The target is a tautomerase family protein from Actinomycetes.

Target sequence: MPIYTCTTTAQGTLRAGAKGDLAAEITRLHAEIKHVPPAYVNVVFSELPQDSVYVGGAPGSPLLIGGWAHRGHPQ

Starting binder: MMFLKIEVTDDDEDTELEFYFNADGAVDIKELAKIARGIIYIMELFKDPEAREKVKRVMEEANKEGDIEAFLDAIEDLYAEYEKEKQ

In silico complex, binder last:
Amino acid sequence: MPIYTCTTTAQGTLRAGAKGDLAAEITRLHAEIKHVPPAYVNVVFSELPQDSVYVGGAPGSPLLIGGWAHRGHPQ
Amino acid sequence: MMFLKIEVTDDDEDTELEFYFNADGAVDIKELAKIARGIIYIMELFKDPEAREKVKRVMEEANKEGDIEAFLDAIEDLYAEYEKEKQ
């Protein structure tokens, strides 16, 4: 099962409703390109407290986007 | 401050792609969708050993330059070439 994650801080760049719009677009793109049902696609948003994120040793507001899929699995 | 870090783990059972992007300001949904499309394309390109090596070279250059837009454009070009060769 493909999983997309998007991790931001609580004061991140994503506004109300944007998460839903992004999840829908990621799901549509993946299903179209990989030829799988949209129901196979998982999108997870994680918001961290600002004091939980450091970049280069200083407080930061990273946007982390990643994807994970099983190669060779029939999914 | 902005940095770009792209890591790929490729083993017998899984292909894992981690794509790290630190933004100083707001990043709109169009930019995030473009990044996600690039990840999807990379996963497809990694199925072919020759395409995989081309992707790794593009990733190395992007990591040096920190230019995510140029990186994403290059990935889209590679994917278009890959799809043409499959026909």

All structures and binding outcomes here were predicted by computation, and none was checked by experiment.

## Trial 1: Ala26 and Phe46

Binder Ala26, in a loop, grazed target Thr13, while Phe46 in helix 1 had no stable contact. Ala26 to Gly with Phe46 to Met: no change in predicted binding, and neither was kept. Gly26 lost its light contact and Met46 brushed target Arg71, suggesting that both side chains were peripheral.

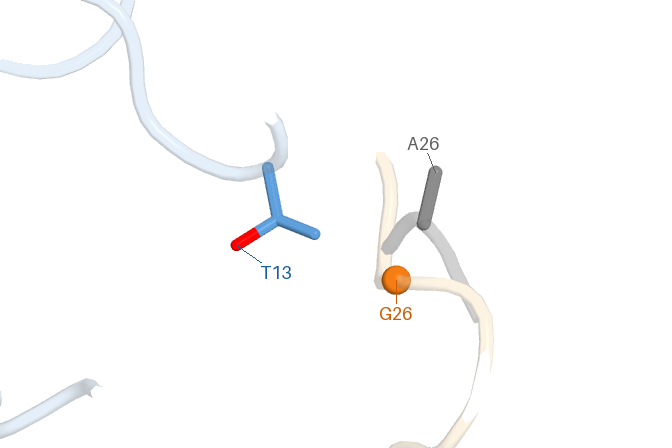
Ala26 to Gly beside target Thr13, with the old side chain gray, the new one orange and target residues blue. Here and below, any dashes link polar atoms that lie close in one sampled model; a bond that most other predictions lack is treated as absent in the text.

## Trial 2: Met43

Binder Met43, in helix 1, packed against target Tyr4. When Met43 to Val was assessed, the modelled binder performed like the starting design, so Met stayed. Val43 only skimmed target Lys34, and the binder shifted, gaining contacts near its N terminus while losing two to target Arg71. These changes may have cancelled out.

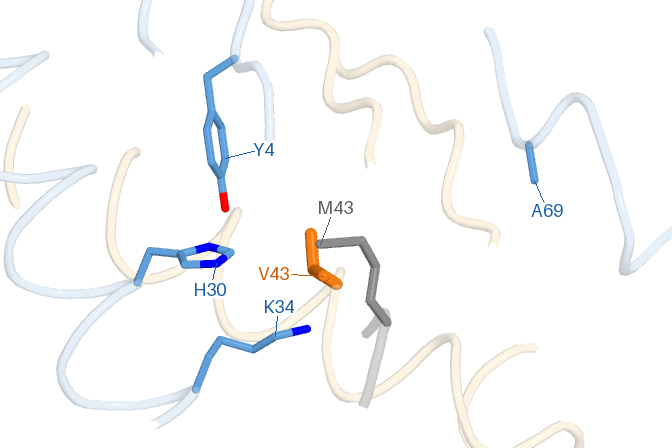
Met43 to Val, with target Tyr4, His30, Lys34 and Ala69.

## Trial 3: Leu17 and Arg37

In binder strand 2, Leu17 made a backbone hydrogen bond with target Gly67, and in helix 1, Arg37 lay against target Leu29. With Leu17 to Thr and Arg37 to Lys, the binder was predicted to bind better, and both mutations were carried forward.

Both residues kept the old contacts, and binder Ala23 gained a backbone hydrogen bond with target Ser61. Threonine's preference for strands may have helped, but neither mutation was tested alone.

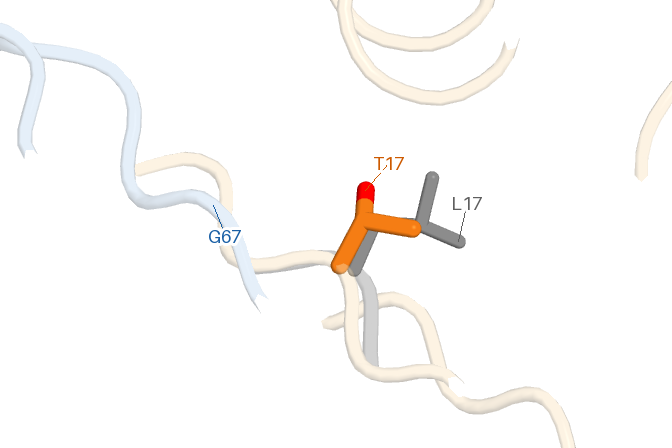
Leu17 to Thr beside target Gly67.

## Trial 4: Glu18 and Met43

Binder Glu18, in strand 2, lightly touched target Ile65 and Gly66, while Met43 now rested on target Tyr4, Gly67, Trp68 and Ala69. Glu18 to Lys with Met43 to Glu: a better predicted binder, which became the best design so far.

Lys18 packed against target Leu64. Glu43 hydrogen-bonded to target Tyr4, touched Ala69 and formed a salt bridge with Lys34. A hydroxyl and an amine plausibly suited a polar partner better than methionine, though Lys18 may share the credit.

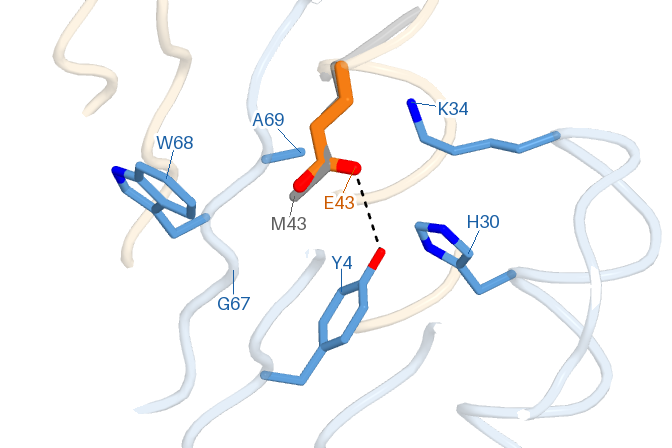
Met43 to Glu, with target Tyr4, Lys34, Gly67, Trp68 and Ala69.

## Trial 5: Glu43 and Tyr79

Binder Glu43 linked target Tyr4 and Lys34, and Tyr79 in helix 3 just reached target Ile33. Glu43 to Val and Tyr79 to Trp were assessed together; the modelled binder fell far below the best design so far, and both were dropped.

Trp79 packed against target Ile33, but Val43 retained only target Ala69. Losing the polar bonds probably hurt. However, valine had earlier matched methionine here, so the bulky tryptophan may also have contributed.

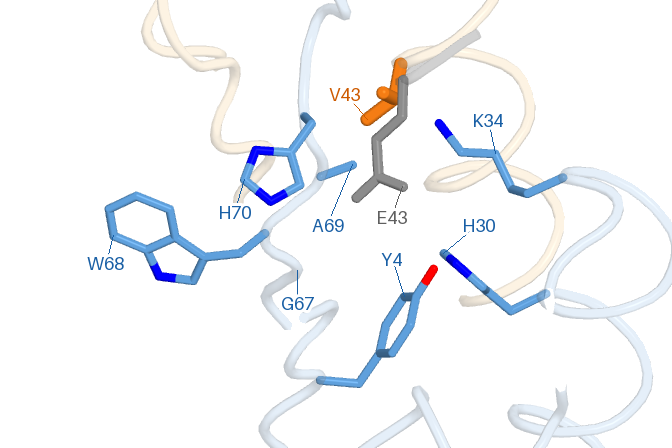
Glu43 to Val, with target Tyr4, Lys34 and Ala69 among the residues drawn.

## Trial 6: Arg52

Binder Arg52, in helix 2, sat near another positive charge, target Arg71. With Arg52 to His, the binder was expected to bind equally well, and Arg stayed. His52 made no lasting target contact, so the repulsion it removed had probably cost little.

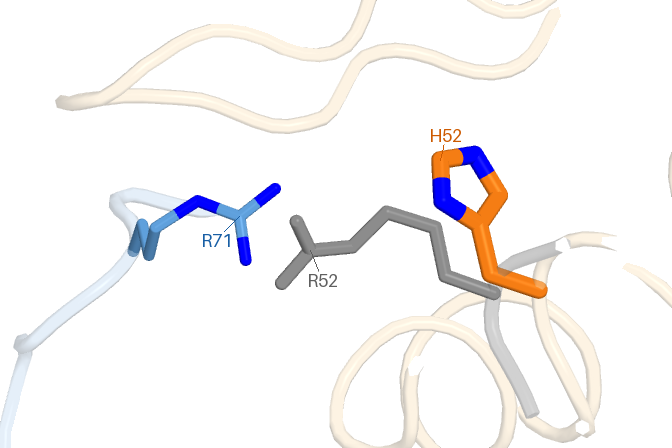
Arg52 to His near target Arg71.

## Trial 7: Phe46

Binder Phe46 now brushed target Arg71. Phe46 to Leu: no change in computed binding, so it was not adopted. Leu46 had no consistent partner on the target. As the methionine variant had suggested, the aromatic ring seemed dispensable.

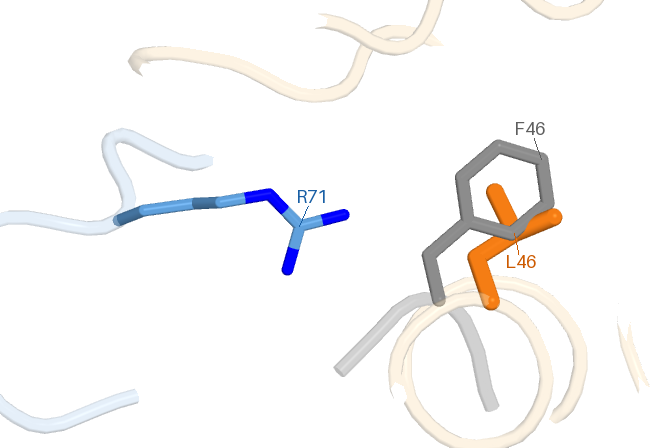
Phe46 to Leu near target Arg71.

## Trial 8: Gly25 and Lys47

Binder Gly25, in a loop, had no stable contact, and Lys47 in helix 1 lay near the like-charged target Lys34. Assessed with Gly25 to Gln and Lys47 to Glu, the modelled binder matched the best design so far without replacing it.

Gln25 found no partner. Glu47 packed against target Arg71 and hydrogen-bonded to the backbone of Gly72, but binder Glu43 lost its salt bridge and Thr15 lost a hydrogen bond to target Arg71. Gains and losses may have balanced.

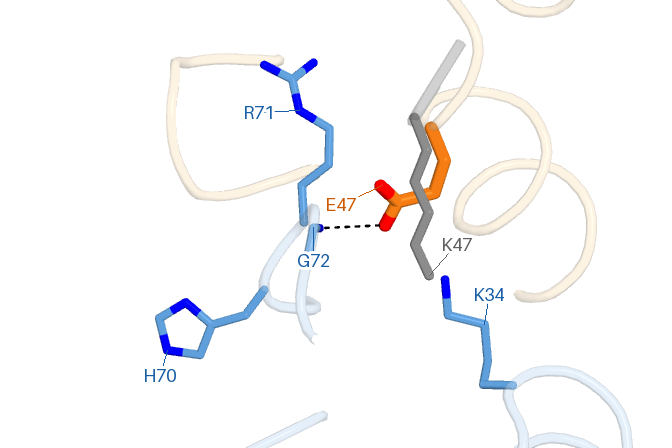
Lys47 to Glu, with target Lys34, His70, Arg71 and Gly72.

## Trial 9: Thr17 and Ala36

Binder Thr17 paired with the backbone of target Gly67, and Ala36 in helix 1 sat against target Ile26. With Thr17 to Arg and Ala36 to Asn, the binder was predicted to bind far worse, and the pair was rejected.

No reliable binding arrangement emerged. Asparagine may have been too large and polar for alanine's hydrophobic site, or arginine may have disturbed the strand pairing.

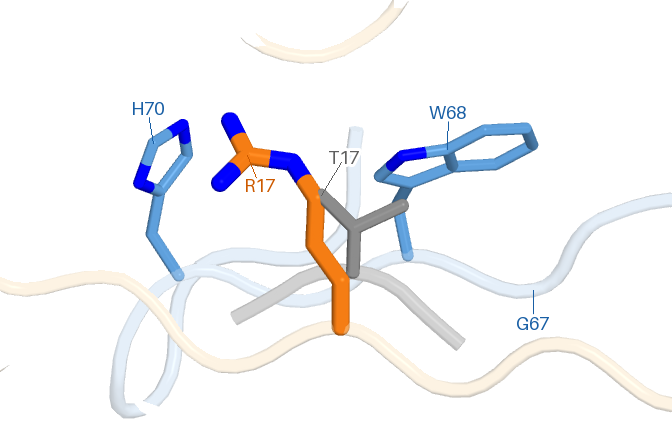
Thr17 to Arg, with target Gly67, Trp68 and His70.

## Trial 10: Glu13

Binder Glu13, in a loop, touched target His70 and made backbone hydrogen bonds with His70 and Arg71. Glu13 to Leu: no change in predicted binding, and Glu remained. Leu13 preserved all these contacts, probably because they depended mostly on the main chain.

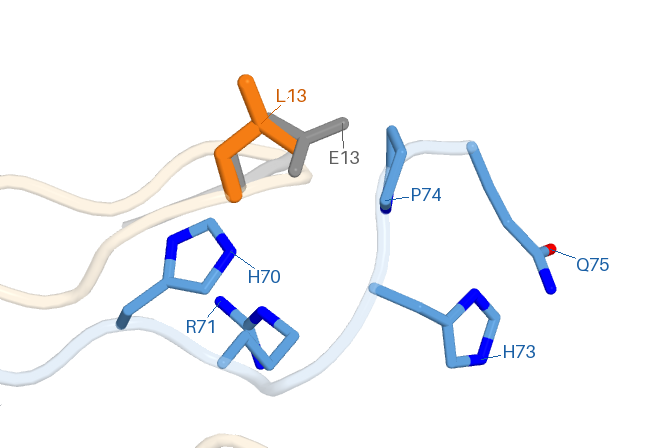
Glu13 to Leu, with target His70, Arg71 and His73.

## Trial 11: Ala36 and Tyr41

Along binder helix 1, Ala36 met target Ile26 and Tyr41 met target Ile33. When Ala36 to Ser and Tyr41 to Asp were assessed, the modelled binder heavily underperformed the best design so far, and neither was kept.

The binder could no longer be placed with confidence. Both mutations set polar groups against hydrophobic side chains, which likely meant shedding water without compensating hydrogen bonds. Their separate effects remained unknown.

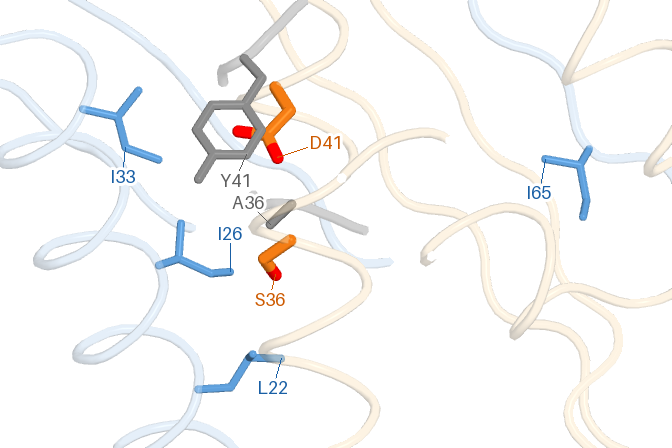
Ala36 to Ser and Tyr41 to Asp, with target Leu22, Ile26, Ile33 and Ile65.

## Trial 12: Asp14

Binder Asp14, in strand 2, leaned on target Trp68 and hydrogen-bonded to His70. With Asp14 to Glu, the binder was expected to bind better, and the mutation was carried forward.

Glu14 made only glancing contacts with target Trp68 through Arg71, so the contacts did not explain the gain. One possibility is that glutamate fits a strand more readily than aspartate.

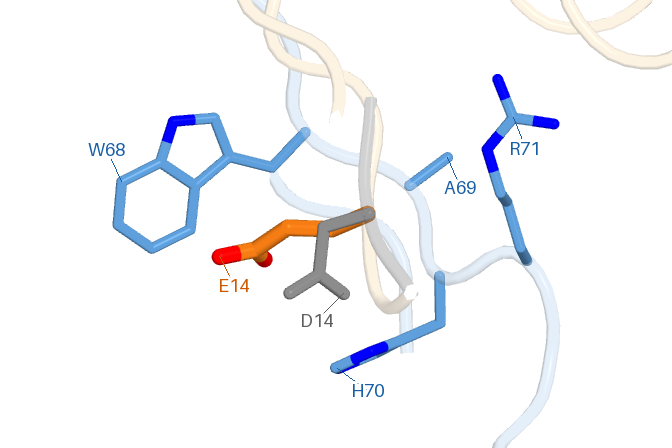
Asp14 to Glu, with target Trp68, Ala69, His70 and Arg71.

## Trial 13: Phe21

Binder Phe21, in strand 2, engaged target Leu63 through both packing and a backbone hydrogen bond. Phe21 to Asn: a worse predicted binder, so Phe stayed. Asn21 kept the hydrogen bond but lost the packing, and nearby contacts with target Pro62 and Leu64 also disappeared. Backbone pairing apparently needed hydrophobic support here.

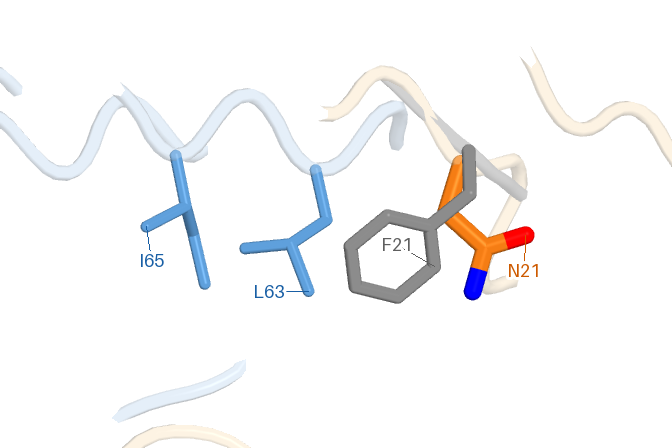
Phe21 to Asn, with target Leu63 and Ile65.

## Trial 14: Thr15

Binder Thr15, in strand 2, paired with the backbone of target Ala69. Thr15 to Ile was assessed; the modelled binder outperformed the best design so far and replaced it.

Ile15 kept the hydrogen bond and added packing against Ala69, while binder Phe21 and Ile39 gained contacts with target Ile65 and Gly67, respectively. Isoleucine likely helped by retaining threonine's strand-friendly branching while offering more hydrophobic surface.

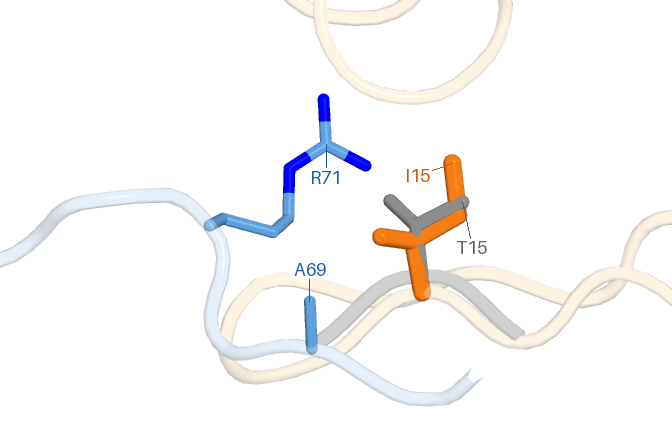
Thr15 to Ile, with target Ala69 and Arg71.

## Trial 15: Glu13 and Ala23

In the loops flanking binder strand 2, Glu13 bonded to the backbone of target Arg71 and Ala23 grazed target Leu63. With Glu13 to Gly and Ala23 to Ile, the binder was predicted to bind far worse, and both were discarded.

Gly13 kept its bond, and Ile23 packed against target Leu63 and paired with Ser61. However, binder Phe3, Ile15 and Val27 each lost packing. Glycine may have loosened its loop, or isoleucine may have crowded its neighbours.

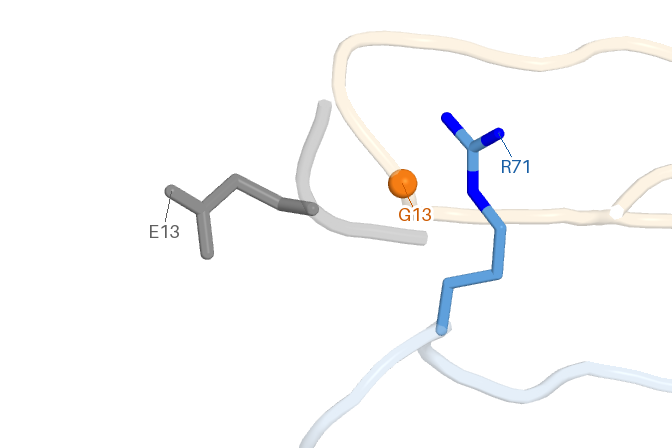
Glu13 to Gly beside target Arg71.

## Trial 16: Tyr20

Binder Tyr20, in strand 2, spanned target Pro62 and Leu64. Tyr20 to Asn: weaker computed binding, so Tyr was retained. Asn20 reached only Leu64, and binder Phe3 also lost target Pro62. The small amide probably could not cover this nonpolar patch as the ring had.

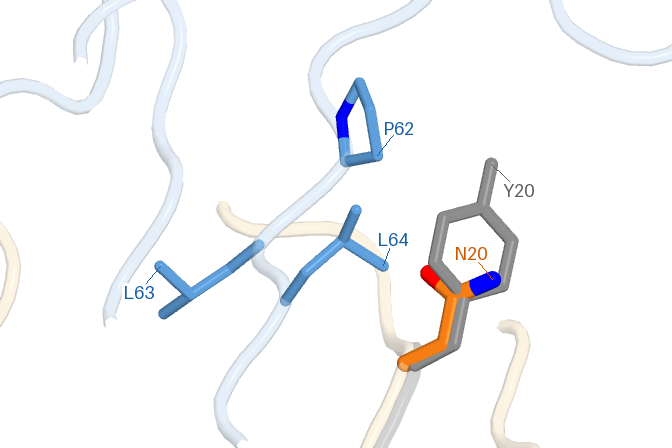
Tyr20 to Asn, with target Pro62, Leu63 and Leu64.

## Trial 17: Glu14

By now, binder Glu14 both packed against and hydrogen-bonded to target Trp68. Assessed with Glu14 to Gln, the modelled binder performed like the best design so far, which stayed in place. Gln14 made the same contacts, suggesting that length and hydrogen bonding mattered more than charge.

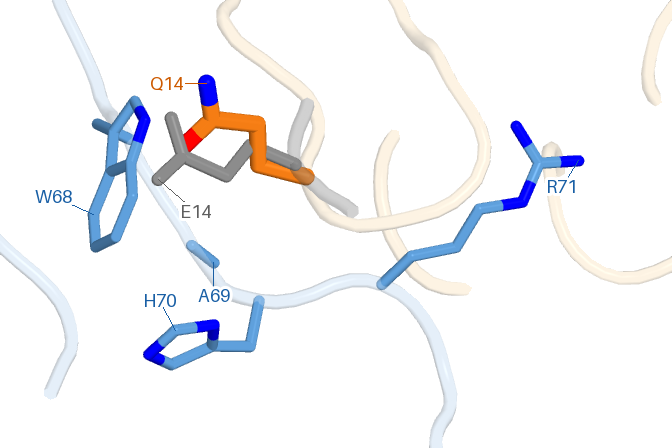
Glu14 to Gln, with target Trp68, Ala69, His70 and Arg71.

## Trial 18: Glu43

Binder Glu43 lay against target Lys34 in a salt bridge. With Glu43 to Gln, the binder was expected to bind equally well, and Glu stayed. Gln43 hydrogen-bonded to target Tyr4 and Lys34, so neutral polar contacts apparently could replace the charge pair.

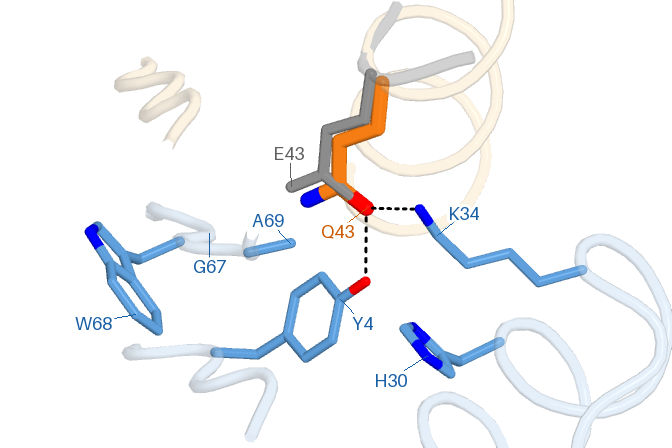
Glu43 to Gln, with target Tyr4, His30, Lys34 and Gly67 through Ala69.

## The best design and what the target favors

The best design came from trial 14 and was predicted to bind far better than the start. It carried Asp14 to Glu, Thr15 to Ile, Leu17 to Thr, Glu18 to Lys, Arg37 to Lys and Met43 to Glu.

Final binder: MMFLKIEVTDDDEEIETKFYFNADGAVDIKELAKIAKGIIYIEELFKDPEAREKVKRVMEEANKEGDIEAFLDAIEDLYAEYEKEKQ

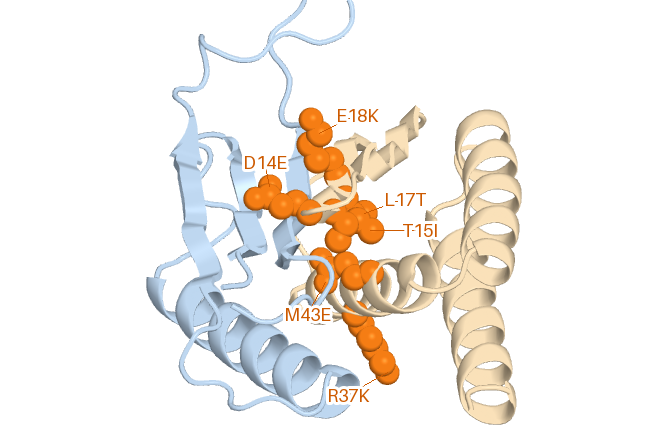
The final complex, with the target pale blue, the binder pale orange and side chains that differ from the start as orange spheres.

The predictions favored a binder that paired its backbone with the target's strand, using binder positions 13, 15, 17, 19 and 21 opposite target Arg71, Ala69, Gly67, Ile65 and Leu63. Along this binder stretch, they favored isoleucine at 15, aromatic rings at 20 and 21, and glutamate or glutamine at 14.

Binder helix 1 supplied the other main surface. Ile29, Leu32, Ile35, Ala36, Ile39, Ile40 and Tyr41 covered a hydrophobic face including target Leu22, Ile26, Leu29, Ile33 and Ile65, although most were never mutated. At its edge, binder Glu43 and Glu44 paired with target Lys34, and glutamine served equally well at 43. The changes tried at binder positions 25, 26, 46, 47 and 52 made little predicted difference.

The predictions argued against a small polar residue at binder position 20 or 21. On the less certain evidence of paired mutations, they also disfavored polar replacements at 36 and 41, arginine at 17, glycine at 13 with isoleucine at 23, and valine at 43 with tryptophan at 79.